Our target is the restriction endonuclease BglII: MKFSKYSHCEGLERLQEDRKAEIELSIHKVAVPVEAKAATRIRNAVMSSLHGLGWSKAVPVSPNSDMTIVSSKSKVGLCLQTGNMSRMYADLIKLQTLYLNGAIESGVIILAGSAVAAQLGSNIASSERLRRELLIFRKSLHVPLAIYSLETEA

We start from this 90-residue minibinder: QLYSPDDIDELSRRFDRATQLVVLLDADGPYDADAAARRRAADDDEEEDEEEEEEEEADELLTEVFGELLALEQRLVERNERERERERQQ

Let's look at the site. On the target, M67, Y89, A90, I93 and F137 form a largely hydrophobic surface, bordered by the positive charges of R87 and K94 and by a loop running through R138, K139 and S140. The binder covers it mainly with helices 1 and 3.

Every structure and outcome here is computed, and none is measured. Each trial swaps binder residues in the best design so far, which we call the reference.

## Trial 1: A18L

We begin with A18L, and the model finds it less likely to bind. In helix 1, A18 only grazes the target's I93. Leucine might crowd that spot, but the variant cannot be placed reliably, so we have no new contacts to check. The starting design remains the reference.

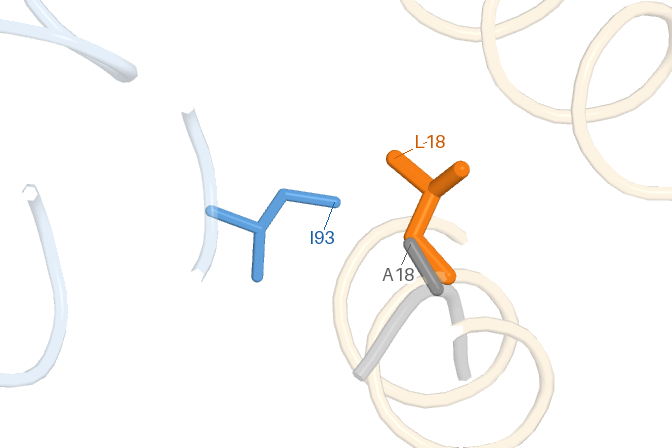
A18L beside the target's I93, with the old side chain gray, the new one orange and the target's residues blue. Dashes in these pictures mark polar contacts in a single prediction; only those that persist from model to model count as bonds in the text.

## Trial 2: P30G

With P30G, predicted binding is about as likely as before. Neither proline nor the more flexible glycine holds a contact from this loop position. Elsewhere, the binder's D26 loses its hydrogen bond to the backbone of target T68, at no evident cost. We keep proline.

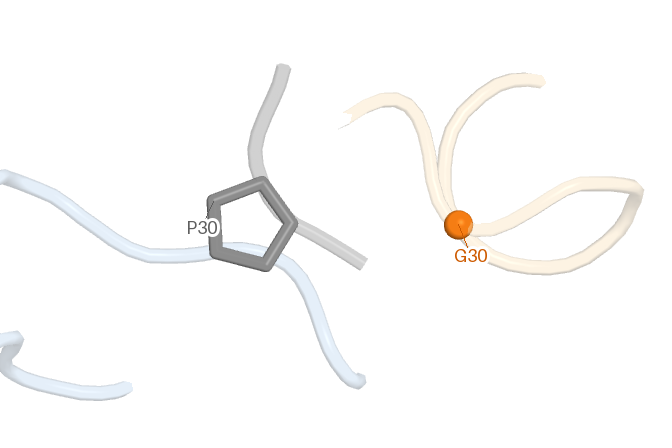
P30G, with the old binder laid onto the new pose and no target residue near enough to draw.

## Trial 3: V22S

Next comes V22S, which is less likely to bind, by the model. This helix 1 valine nestles among the target's M67, A90, I93 and K94. Serine is smaller and polar, so it probably fills that space poorly, though the model offers no dependable arrangement for it. Valine stays.

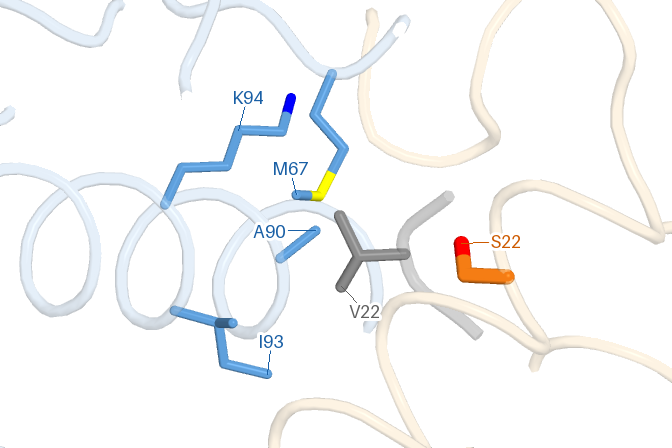
V22S laid onto the reference pose, among target residues M67, A90, I93 and K94.

## Trial 4: T19V

T19V makes the design more likely to bind, according to the model. Threonine, in helix 1, only brushes the target's M67 and I93, whereas valine rests against both. The swap trades a hydroxyl for a methyl at nearly the same size, which plausibly suits these nonpolar neighbors. This becomes our reference.

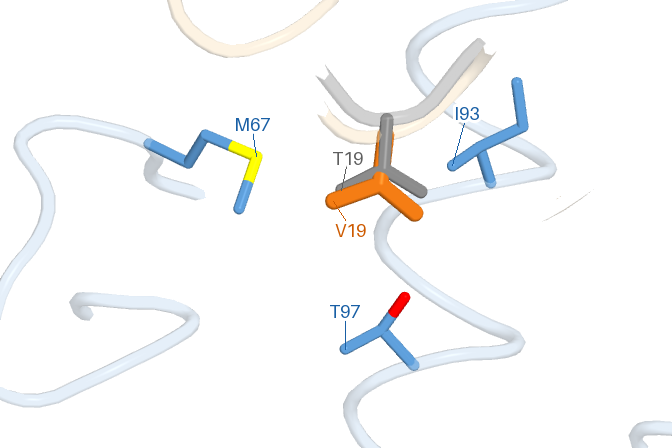
T19V with target residues M67, I93 and T97.

## Trial 5: V19S+D26L+D34S+A42S

Now take V19S+D26L+D34S+A42S. The model rates it far less likely to bind and cannot settle on a complex. In the reference, V19 lies against target M67 and I93, D26 forms a salt bridge with target K94, and D34 in helix 2 hydrogen-bonds to target T40. A42 has no lasting contact. Leucine cannot keep the salt bridge, and serine at 19 offers less nonpolar surface, but we cannot divide the blame. Nothing carries forward.

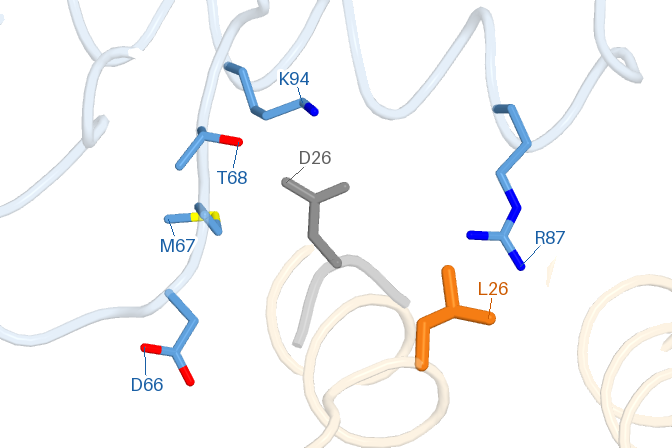
D26L laid onto the reference pose, near target residues D66, M67, T68, R87 and K94.

## Trial 6: L11G+F15W+D32S

For L11G+F15W+D32S, binding is predicted to be much less likely. Beforehand, L11 skims the target's K139 and S140, F15 leans on its I93 and Q96, and D32 hydrogen-bonds to its T40. Afterward, the binder's position is uncertain. Glycine may loosen helix 1, tryptophan may be too bulky, or serine may fall short of T40. The reference stands.

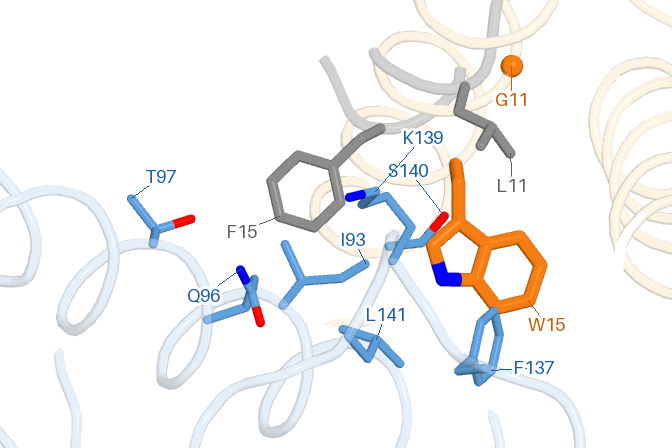
F15W and L11G laid onto the reference pose, with target residues I93, Q96, T97, F137, K139, S140 and L141.

## Trial 7: L11H

L11H, on its own, leaves the design far less likely to bind in the model, with no trustworthy placement. Leucine's light touch on target K139 and S140 hardly explains so large an effect. Perhaps it supports the binder's own fold in a way that neither histidine nor glycine can. We retain L11.

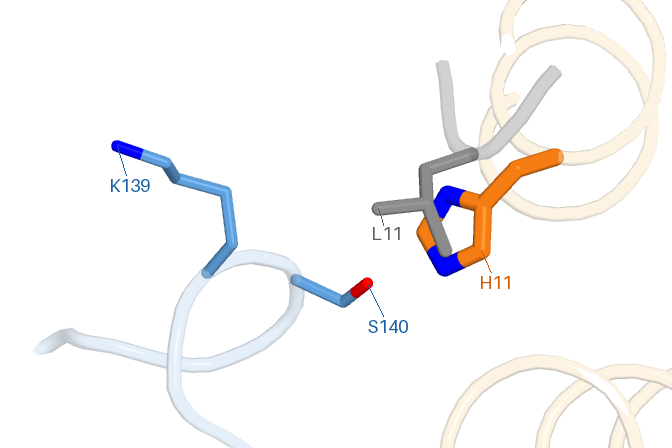
L11H laid onto the reference pose, beside target residues K139 and S140.

## Trial 8: V22T+F66Y+L70P

The combination V22T+F66Y+L70P is computed to be far less likely to bind. We have already met V22. In helix 3, F66 fits against the target's Y89, L92, F137 and L141, and L70 against its E133, I136 and F137. The new contacts are too uncertain to read, but two swaps add hydroxyls to hydrophobic positions, and proline tends to break helices. Any of these could hurt, and none is kept.

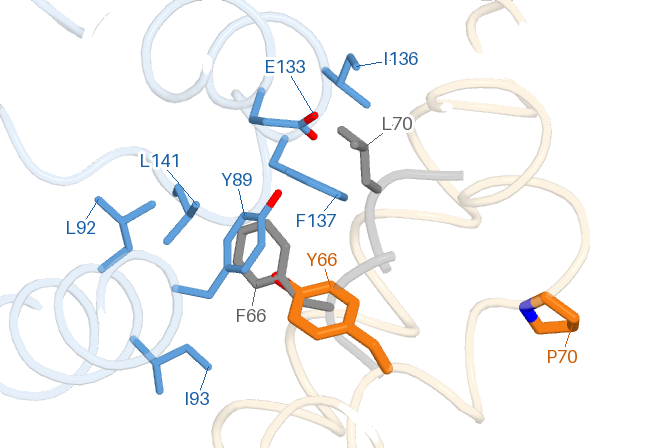
F66Y and L70P with target residues Y89, L92, I93, E133, I136, F137 and L141.

## Trial 9: A18L+E64R+V65A+V77N

Here we have A18L+E64R+V65A+V77N, which the model judges more likely to bind. In helix 3, V77 scarcely reaches target I136 and R138, while N77 hydrogen-bonds to the backbone of I136. Binder position 18 meets target I93 before and after, and positions 64 and 65 make no steady contact either way.

The new hydrogen bond is a tempting explanation, but it is not tested alone. Notice also that A18L hurt by itself, before T19V. Its effect may depend on its neighbors, or the other swaps may outweigh it. All four enter the reference.

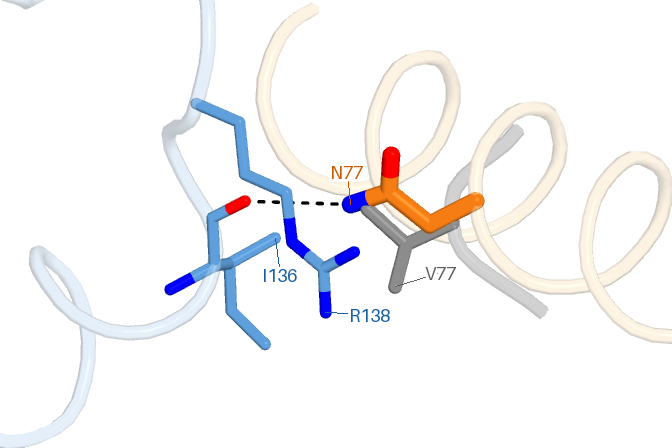
V77N with target residues I136 and R138.

## Trial 10: I8L+D26E+E87Q

With I8L+D26E+E87Q, modelled binding becomes more likely. Position 8 touches target K139 with either side chain, and binder position 87 stays out of steady contact. E26 preserves the aspartate's contact with target M67 and its salt bridge to K94. It also lies along K94 and hydrogen-bonds to the T68 backbone, a bond D26 lacks in the current reference.

The extra reach may help, despite bringing a negative charge near the target's D91, but we cannot separate it from the other swaps. We carry all three forward.

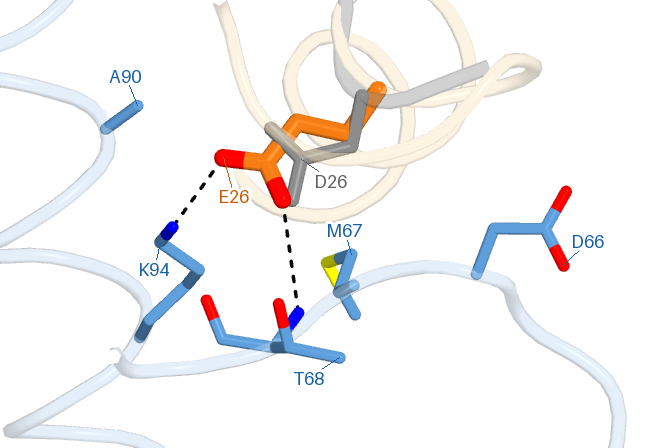
D26E with target residues D66, M67, T68, A90 and K94.

## Trial 11: E26D+P30G+Y31G+N77L

E26D+P30G+Y31G+N77L comes out less likely to bind, by the model. D26 keeps the salt bridge to target K94 but loses the bond to T68. G31 gives up tyrosine's packing against target R87, which G30 only grazes. L77 touches target I136 and R138, but its side chain cannot hydrogen-bond. The binder's E55 gains a salt bridge with R87, evidently without making up the difference. Lost contacts or a floppier loop could be responsible, and the reference is unchanged.

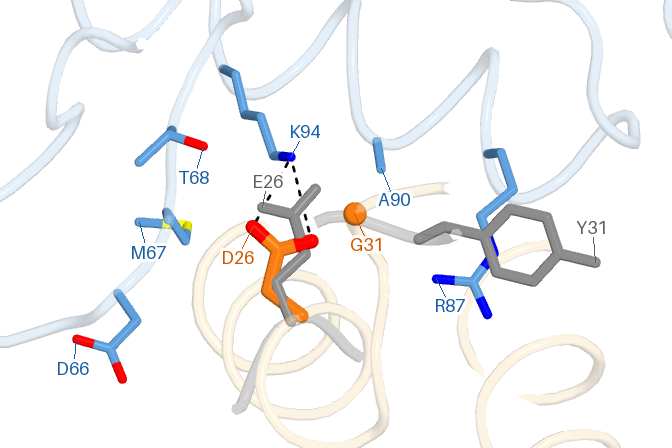
E26D and Y31G with target residues D66, M67, T68, R87, A90 and K94.

## Trial 12: P30G+E57A+T63E

After P30G+E57A+T63E, the model considers binding about equally likely. Binder positions 30 and 57 have little or no contact. E63 keeps threonine's contact with target Y89 and adds packing and a backbone hydrogen bond at S86. Meanwhile, the binder's D28 backbone gains a hydrogen bond to target D66, and its D59 loses the salt bridge to target R87. These changes may offset one another. We stay with the reference.

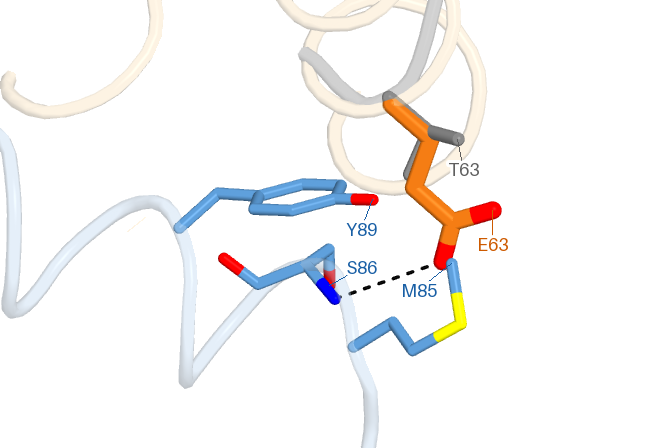
T63E with target residues M85, S86 and Y89.

## Trial 13: A27H+L62D+E73Y

Consider A27H+L62D+E73Y: it is predicted to be far less likely to bind, and no convincing complex emerges. A27 only skirts target D66, but L62 sits against target S86 and A90, where aspartate would probably bury a charge. E73 hydrogen-bonds to the target's backbone at R138, K139 and S140, and to the S140 side chain. Tyrosine is unlikely to reproduce that carboxylate network. Both are plausible causes, and we drop the whole set.

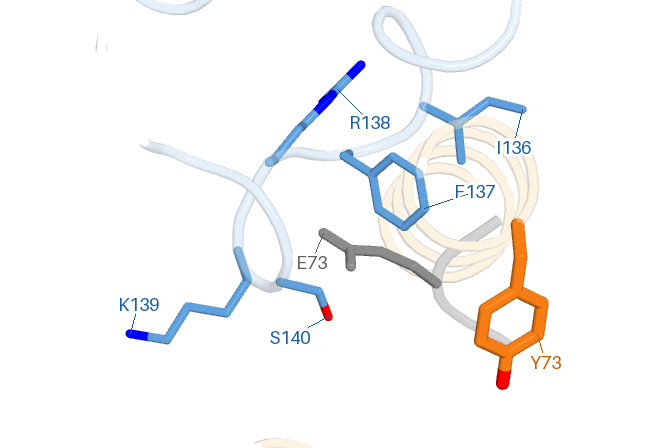
E73Y laid onto the reference pose, with target residues I136, F137, R138, K139 and S140.

## Trial 14: F15L+D34A+D59N+N77A

The model makes F15L+D34A+D59N+N77A much less likely to bind. Its docking is unresolved, so we reason from the old contacts. Leucine removes the ring that meets target I93 and Q96. The alanines remove side chains that hydrogen-bond to target T40 and I136. N59 might still hydrogen-bond to target N84 and S86, but lacks the charge to pair with R87. The losses may add up, and we adopt none of these swaps.

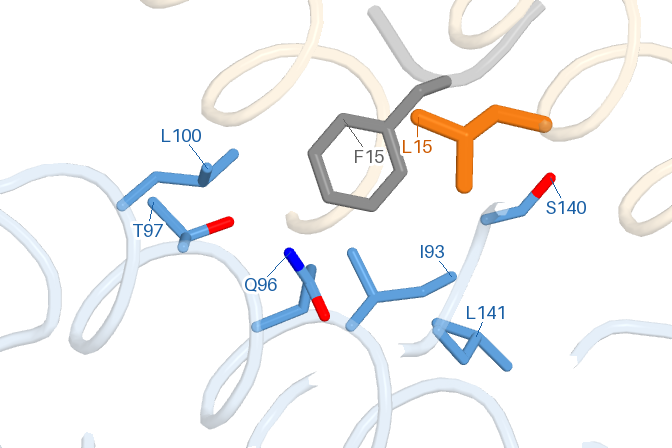
F15L with target residues I93, Q96, T97, L100, S140 and L141.

## Trial 15: T63E

By itself, T63E is about as likely to bind as the reference, in the model's view. Threonine touches target Y89, and glutamate again adds packing against S86 and a hydrogen bond to its backbone. Extra contacts need not improve a design, perhaps because pinning down a flexible, charged side chain has a cost. T63 stays.

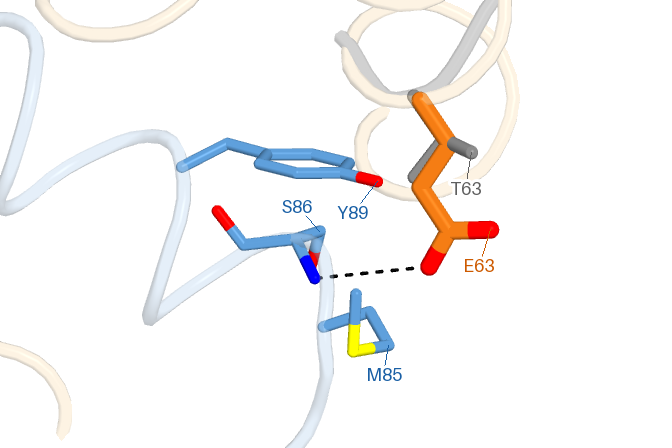
T63E alone, beside target residues M85, S86 and Y89.

## The resulting design

Our best design is the reference from trial 10: QLYSPDDLDELSRRFDRLVQLVVLLEADGPYDADAAARRRAADDDEEEDEEEEEEEEADELLTRAFGELLALEQRLNERNERERERQRQQ

It carries I8L+A18L+T19V+D26E+E64R+V65A+V77N+E87Q. By the model, it is far more likely to bind than the starting design, and its interface is predicted with confidence.

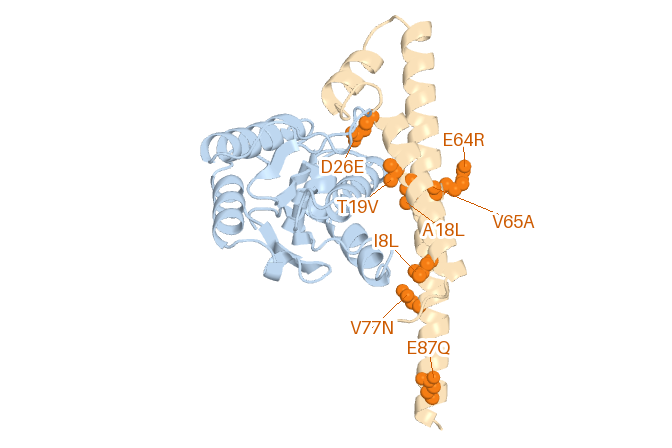
The whole final complex, with the target pale blue, the binder pale orange and the side chains that differ from the start as orange spheres.

So what does BglII want from a binder? On helix 1, the predictions favor hydrophobic side chains over the target's M67 and I93. The clearest evidence is for valine at 19 and 22, with F15 alongside and leucine preferred at nearby 11. On helix 3, they favor keeping L62, F66 and L70 nonpolar against the surface from target A90 to F137, although these positions are changed only in combinations.

Around that core, and again judging from combinations, the predictions favor acidic side chains at binder positions 26, 59 and 73, facing the target's K94, R87 and R138–S140 backbone respectively. The favored design also has Y31 against target R87, and hydrogen bonds from D34 to target T40 and from N77 to the backbone of target I136.

The predictions argue against putting polar groups in the hydrophobic core, placing glycine or proline in the contact helices, or stripping away the acidic anchors. They also show no clear reward for simply adding a hydrogen bond at binder position 63.